Designing a nanobody against an oxymonad translationally controlled tumor protein

The target is a putative translationally controlled tumor protein from Oxymonadida, and the sequence here may be one domain of it.

Target sequence: MRIYKDIFTNDEMCSDAFPLKLISSVVMEIEAKMIKEGVGDIDIGANPSSEEAEDAIQDDVVMVNNVISVFHLQETPFDKKSFMTYIKAYMKRIKEYLEKNKPERVAGFMADIQDFVKDILKRFDDFQFFTGEQMDPEAGIAIMFYKEDGITPYFYFFRDGLKEEKY

Starting nanobody (VHH): QVQLVESGGGLVQAGGSLRLSCAASGFGGSILSMHWYRQAPGKEREWVAAIRVRNGKMHYADSVKGRFTISRDNAKNTVYLQMNSLKPEDTAVYYCNVLQKISNGVYINYWGQGTQVTVSA

Folding the sequences together gives this model.
Amino acid sequence: MRIYKDIFTNDEMCSDAFPLKLISSVVMEIEAKMIKEGVGDIDIGANPSSEEAEDAIQDDVVMVNNVISVFHLQETPFDKKSFMTYIKAYMKRIKEYLEKNKPERVAGFMADIQDFVKDILKRFDDFQFFTGEQMDPEAGIAIMFYKEDGITPYFYFFRDGLKEEKY
Amino acid sequence: QVQLVESGGGLVQAGGSLRLSCAASGFGGSILSMHWYRQAPGKEREWVAAIRVRNGKMHYADSVKGRFTISRDNAKNTVYLQMNSLKPEDTAVYYCNVLQKISNGVYINYWGQGTQVTVSA
Repeated sequence: MRIYKDIFTNDEMCSDAFPLKLISSVVMEIEAKMIKEGVGDIDIGANPSSEEAEDAIQDDVVMVNNVISVFHLQETPFDKKSFMTYIKAYMKRIKEYLEKNKPERVAGFMADIQDFVKDILKRFDDFQFFTGEQMDPEAGIAIMFYKEDGITPYFYFFRDGLKEEKY
Repeated sequence: QVQLVESGGGLVQAGGSLRLSCAASGFGGSILSMHWYRQAPGKEREWVAAIRVRNGKMHYADSVKGRFTISRDNAKNTVYLQMNSLKPEDTAVYYCNVLQKISNGVYINYWGQGTQVTVSA
């Protein structure tokens, strides 16, 4: 299992224990789930009574986003202006890190990150934004959205803002 | 305190139309999305349609695309399902569902009691 940590704060942001896809050279996509709070998969499967299933369906149920819960991601509000201020500073910070530590990545990062930022701004209202656990306003973020089913949450992460640790 | 009340179900001939309503009340926090589900006798509950409150985006199951339309009245906190070109296989109890954010990463699904839709051949 690989844990992906913010390169600046060392916050654990996501892992490959969740479905993970590289959608470009700069963006990792993680598939999350809304799961029932306080109920393990084994307990649900070990107690499959149709009466209990029907009761759960008709009763109000507390749900958690499993990625937010596991990594203690903290929602941070952005409007377009505050996002532009943030992303401008963050891209500079990543570029400086790459120039020092991974100079071969600089050109690819600068080329591809612009298209990603344009897409975020074009569809800005689709997204909710999260910091890592420390809530560092200058570090990386997770960007949440939904696809066609309207139910399954997904997250974008800046790949060049993460470092991987094997466990 | 939170209530979801579905209405508009009934008996209709194949090819007919029905409009379901779900009146939502008692919500003290942010509603993220509103949904319709259905359950036919002896089958698992299936998702039908969703509307996201923040951006108004609408989503549909493949089995109902082009025939059903979800919409929302912001002033009344009411969600609707316009069902056109109904088929016998659309026969089910239709349930309203609301997803509300409580706190960071924590949500509640609320369910209505359901309204019966019966489509005769």

Residues are numbered sequentially along each chain, without an antibody numbering scheme. The site on the target includes a strand from Val61 to Asn65, nearby Met34, a loop around Glu75, a helical stretch carrying Asp125 and Asp126, and a loop from Tyr146 to Ile151. The binder's CDR3 runs along the strand, while CDR2 faces the aspartates and the last loop.

All structures and binding changes here are computed, not measured. Each round mutates the binder and is compared with the current lead, initially the starting nanobody.

In this binder, Asn104Ser/Gly105Ala is predicted to reduce binding sharply. Originally, CDR3 Asn104 hydrogen-bonds to the backbone of target Leu73 and Glu75, and Gly105 makes a backbone hydrogen bond with target Asn65. The variant cannot be placed reliably. Serine may be too short, or alanine may crowd the turn.

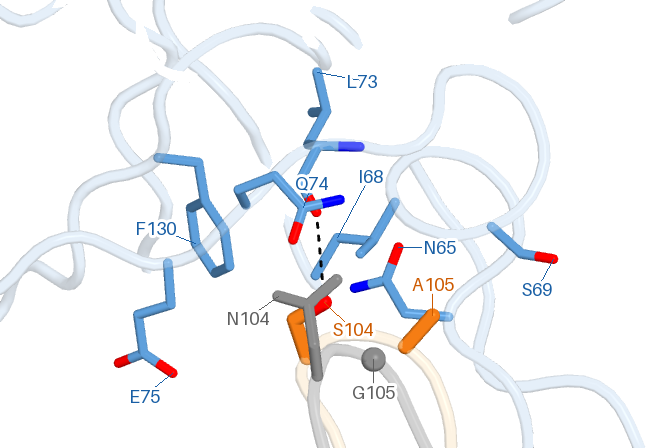
Asn104Ser/Gly105Ala near target Asn65, Leu73 and Glu75, with old side chains gray, new ones orange and target residues blue. These views use one predicted model apiece and draw its polar contacts as dashes; some don't hold up in repeat predictions, and the text doesn't count them.

Next, Lys101Asn/Asn104Ser seems to hurt predicted binding. Asparagine cannot reproduce the salt bridge from CDR3 Lys101 to target Glu75, and Asn104 is shortened again. No dependable arrangement emerges, perhaps because both links to the same target loop are disturbed at once.

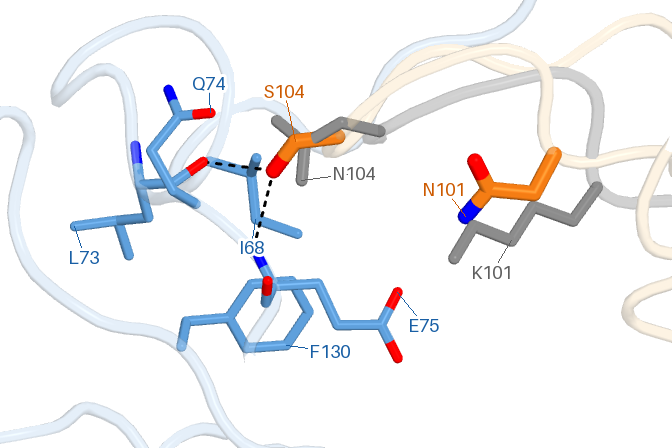
Lys101Asn/Asn104Ser near target Leu73, Gln74 and Glu75.

Let's talk about Gly105Phe/Tyr110Val. It greatly hurts predicted binding. A bulky ring replaces the glycine beside target Asn65, and a small side chain replaces the CDR3 tyrosine resting on target Asp60. The binding geometry becomes uncertain, so crowding and lost contact are both only possibilities.

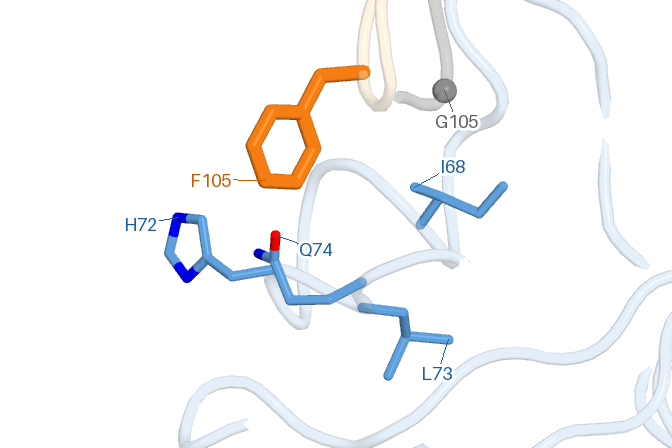
Gly105Phe near target Ile68, His72 and Gln74.

Once Asn55Ser/Lys57Arg is in the sequence, affinity is expected to be much higher. In CDR2, Ser55 keeps asparagine's contact with target Asp125 and hydrogen bond to Asp126, and now also sits against Asp126. Arg57 preserves lysine's salt bridge to Asp126. Elsewhere, binder Arg52 gains a hydrogen bond to the target Gly150 backbone, while His59 loses one to the Glu148 backbone. A compact hydroxyl and a broad guanidinium group may fit these carboxylates better, though the modest contact changes hardly explain the size of the gain. This becomes the current lead.

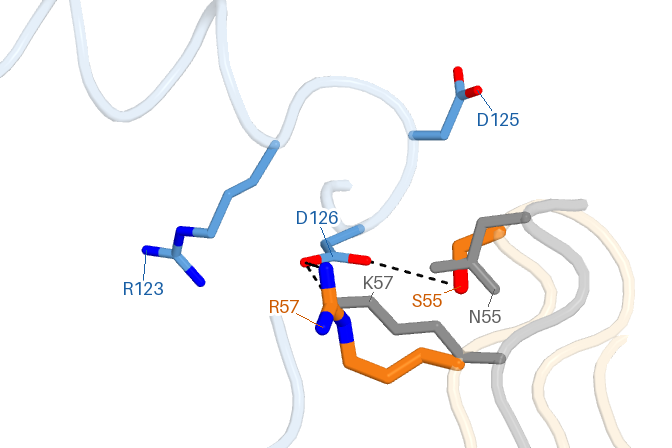
Asn55Ser/Lys57Arg beside target Asp125 and Asp126.

Taken as a pair, Tyr107Trp/Tyr110Asn appears to disfavor binding in the model. CDR3 Tyr107 lies against target Met34 and Met63, with a backbone hydrogen bond to Met63. Tryptophan keeps that bond and the Met34 contact, but trades packing against Met63 for Asn65, Ile68 and Met144. Asn110 only grazes target Asp60, where tyrosine rested. Either the larger ring fits less well or losing Tyr110 outweighs it.

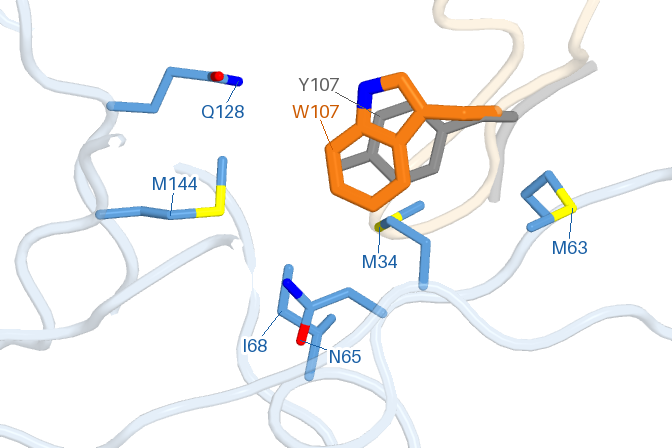
Tyr107Trp among target Met34, Met63, Asn65, Ile68 and Met144.

Variant Arg52Gly/Gly105Ala, scored against the target, shows a large loss in predicted affinity. Glycine removes the CDR2 side chain that touched target Tyr146 and bonded to Gly150, while alanine adds a methyl group to the CDR3 turn. With no trustworthy complex to inspect, either could be responsible.

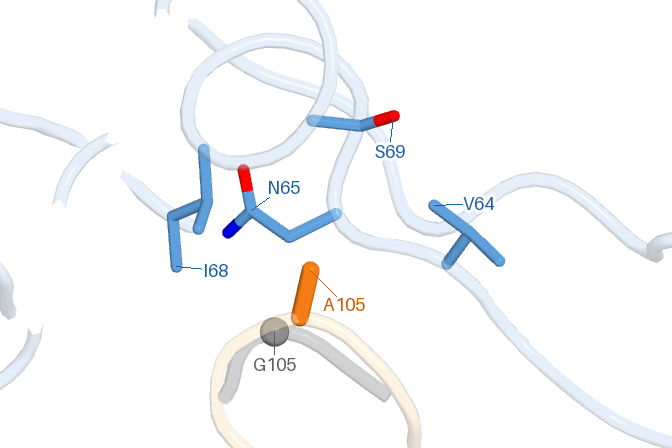
Gly105Ala near target Val64, Asn65 and Ile68.

In this binder, Arg52Met/Asn109Thr boosts predicted binding. Met52 keeps the contact with target Tyr146 but gives up arginine's hydrogen bond to Gly150, suggesting that a flexible, nonpolar chain is enough here. CDR3 Thr109 retains the backbone hydrogen bond to target Val61, and threonine's preference for strands may steady that pairing. Binder Leu99 now reaches target Met34, while Ser55 eases away from Asp126. Both mutations join the current lead.

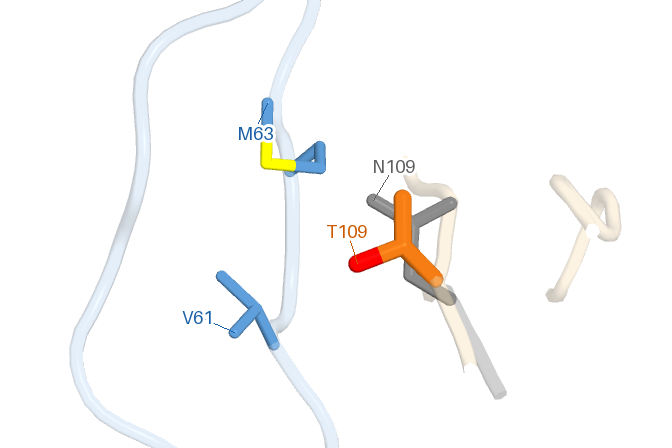
Asn109Thr beside target Val61 and Met63.

Met52Val/Gly105Val seems to hurt computed binding badly. One valine shortens the side chain touching target Tyr146, and the other puts a branched group where glycine pairs with target Asn65. The variant finds no convincing placement, consistent with a turn that has little room to spare.

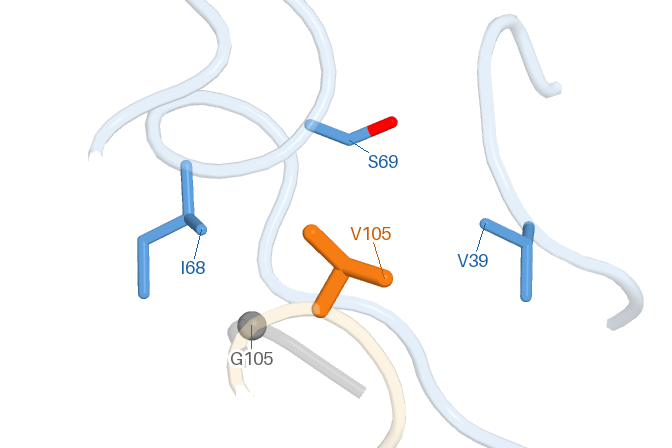
Gly105Val near target Val39, Ile68 and Ser69.

Let's talk about His59Tyr/Tyr107Trp. It hurts predicted binding. CDR2 His59 hydrogen-bonds to the target Lys147 backbone in the current lead and touches Glu148 and Gly150. Tyrosine spreads across Lys147 to Gly150 but loses the bond. Trp107 again adds contact with target Asn65 and Ile68, while binder Trp47 gains target Ile151 and Leu99 loses Met34. Wider contact need not mean a better fit, and the missing hydrogen bond may matter more.

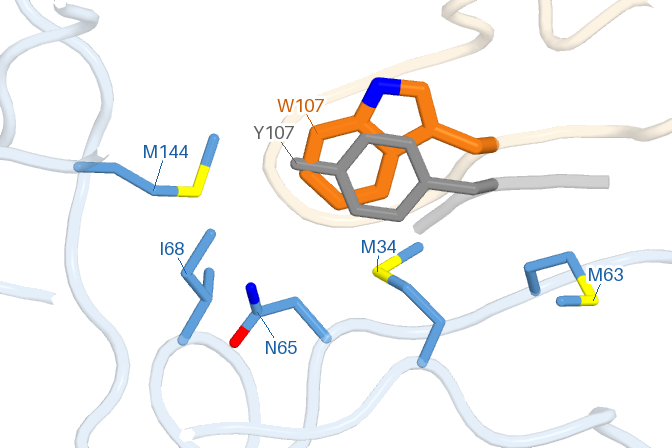
Tyr107Trp near target Met34, Met63, Asn65 and Ile68.

Once Arg54Leu/Gly105Arg is in the sequence, predicted affinity is far lower. CDR2 Arg54 lies against target Asp125 and hydrogen-bonds to the Phe127 backbone, which a leucine side chain cannot do. Arginine also brings bulk to the CDR3 turn. The modelled complex is too uncertain to separate these effects.

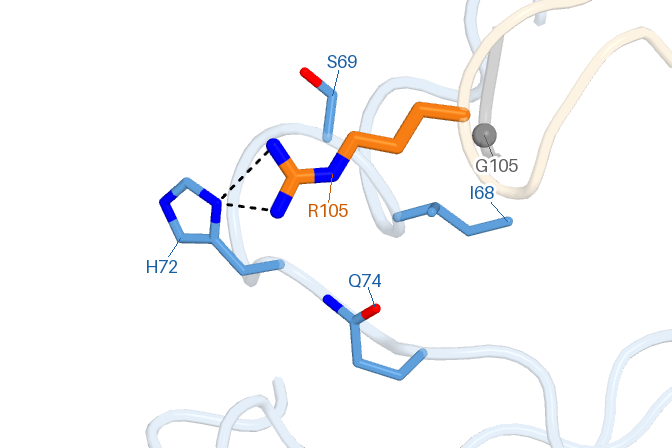
Gly105Arg near target Ile68, Ser69, His72 and Gln74.

Taken together, Met52Asp/Gly105Asp appears to disfavor modelled binding strongly. Carboxylates replace the methionine on target Tyr146 and the glycine at target Asn65, and no reliable binding mode remains. Repulsion from this acidic site is plausible. However, neutral and positive replacements for Gly105 also accompany large losses, which suggests that space or backbone shape matters there.

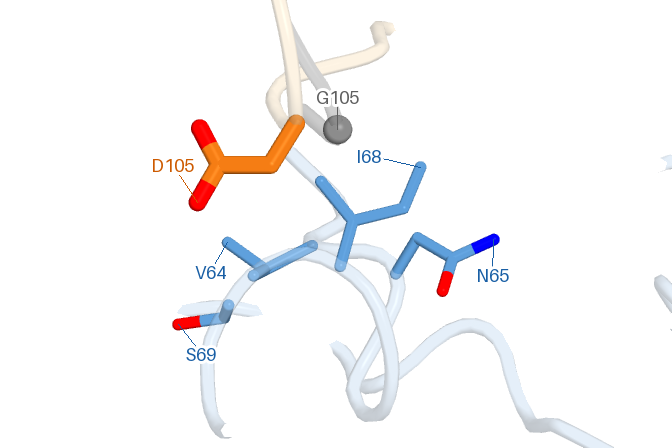
Gly105Asp near target Val64, Asn65, Ile68 and Ser69.

Variant Leu99Val/Tyr107Arg, scored against the target, shows a large predicted loss in affinity. The shorter valine in CDR3 no longer reaches target Met34. Arg107 keeps the Met34 contact and the backbone bond to Met63, and adds a hydrogen bond to target Gln128, while binder Trp47 picks up target Ile151. These additions may not repay weaker nonpolar cover and a charge placed beside methionine.

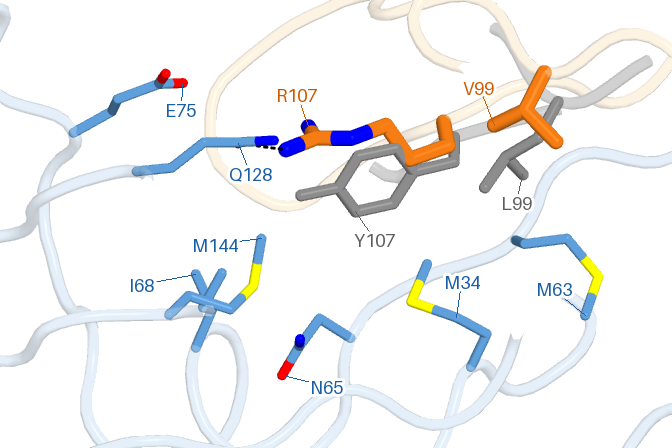
Leu99Val/Tyr107Arg near target Met34, Met63 and Gln128.

In this binder, Ala50Tyr/Tyr107Met reduces predicted binding steeply. CDR2 Ala50 only brushes target Gly150, whereas tyrosine contacts Glu148 to Gly150 and bonds to the Lys147 backbone. Binder His59 loses its own bond to Lys147 and its contact with Gly150, as though displaced. Met107 keeps tyrosine's contacts but lacks its flat ring. Binder Leu99 loses target Met34, and Ile108 gains Val62. The new tyrosine may mostly compete with an existing interaction.

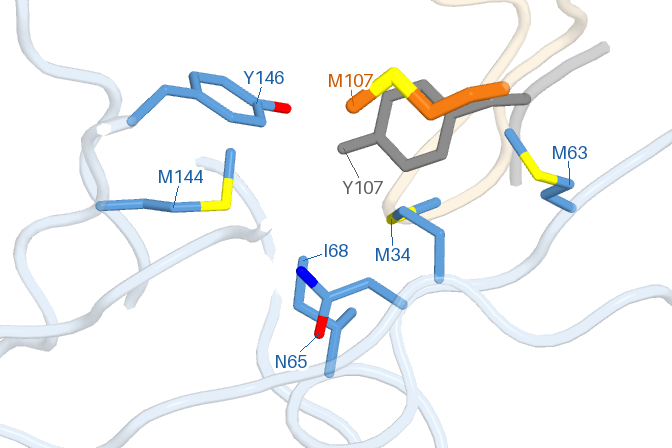
Tyr107Met near target Met34, Met63 and Met144.

Lys101Gln/Ser103Gly seems to help predicted binding. Gln101 exchanges the salt bridge to target Glu75 for hydrogen bonds to Glu75 and Gln128, so a neutral amide can serve here. CDR3 position 103 has no persistent target contact before or after, though glycine may relax the turn. Binder Ser55 regains its packing against target Asp126, and Leu99 leaves Met34. The pair is carried into the current lead.

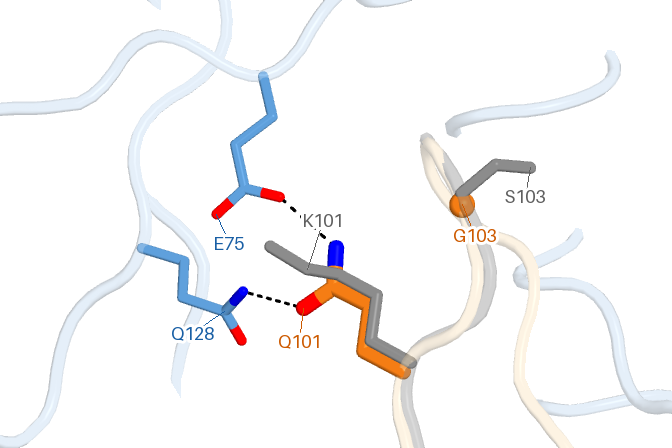
Lys101Gln/Ser103Gly with target Glu75 and Gln128.

Let's talk about His35Ala/Thr109His. It hurts computed binding. CDR1 His35 lightly touches target Gly150 and Ile151, and alanine loses even that. His109 leans on target Met63 but lacks threonine's backbone hydrogen bond to Val61. Frayed strand pairing is a plausible cause, although His35 could also support the binder's own structure.

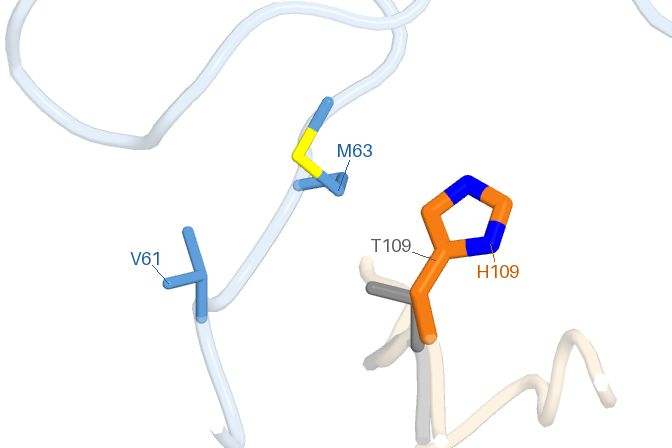
Thr109His beside target Val61 and Met63.

Once Met52Phe/Ser55Lys is in the sequence, affinity is expected to be much lower. Phe52 keeps target Tyr146 and adds Gly150. Lys55 still touches target Asp125 but loses serine's packing and hydrogen bond with Asp126. Binder Arg54 also loses its packing against Asp125, and Gln101 its bond to target Gln128. The larger side chains may shift the interface, even though lysine's charge looks suitable.

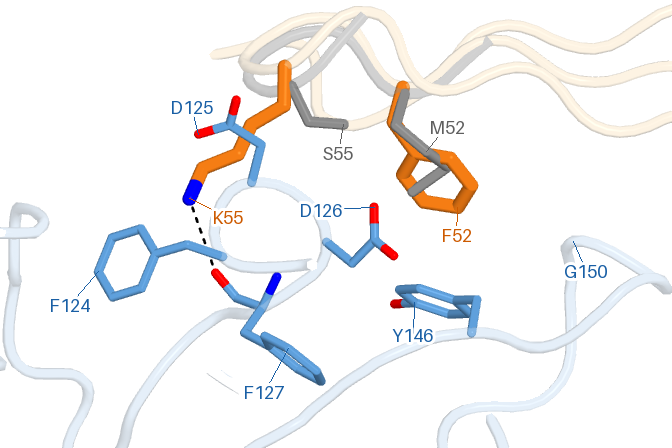
Met52Phe/Ser55Lys near target Asp125, Asp126, Tyr146 and Gly150, with the old binder laid onto the new pose.

The best design overall carries Arg52Met/Asn55Ser/Lys57Arg/Lys101Gln/Ser103Gly/Asn109Thr. It has a confidently modelled interface and is predicted to bind far better than the start.

Final nanobody: QVQLVESGGGLVQAGGSLRLSCAASGFGGSILSMHWYRQAPGKEREWVAAIMVRSGRMHYADSVKGRFTISRDNAKNTVYLQMNSLKPEDTAVYYCNVLQQIGNGVYITYWGQGTQVTVSA

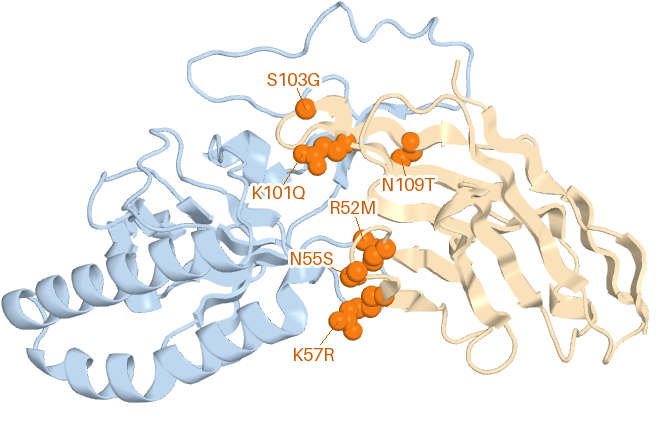
The final complex, with the target pale blue, the binder pale orange and side chains that differ from the start as orange spheres.

What does this target want? Since mutations always come in pairs, individual preferences remain inferences. The predictions favor a CDR3 that pairs its backbone with the target strand through Gly105, Tyr107 and a strand-friendly Thr109. Around it, they favor tyrosine at 107 against target Met34, nonpolar Ile108 against Val62, Tyr110 against Asp60, and amides at 101 and 104 bonding to the Glu75 loop.

In CDR2, they favor a small hydroxyl at 55 and arginines at 54 and 57 facing the target aspartates. A flexible, nonpolar Met52 suits target Tyr146, His59 bonds to the Lys147 backbone, and framework Trp47 rests on Asp149.

The predictions argue most consistently against giving binder position 105 any side chain. They also discourage replacing Tyr107, shortening Asn104, enlarging positions 50, 55 or 59, and accepting broader contact at the price of established hydrogen bonds.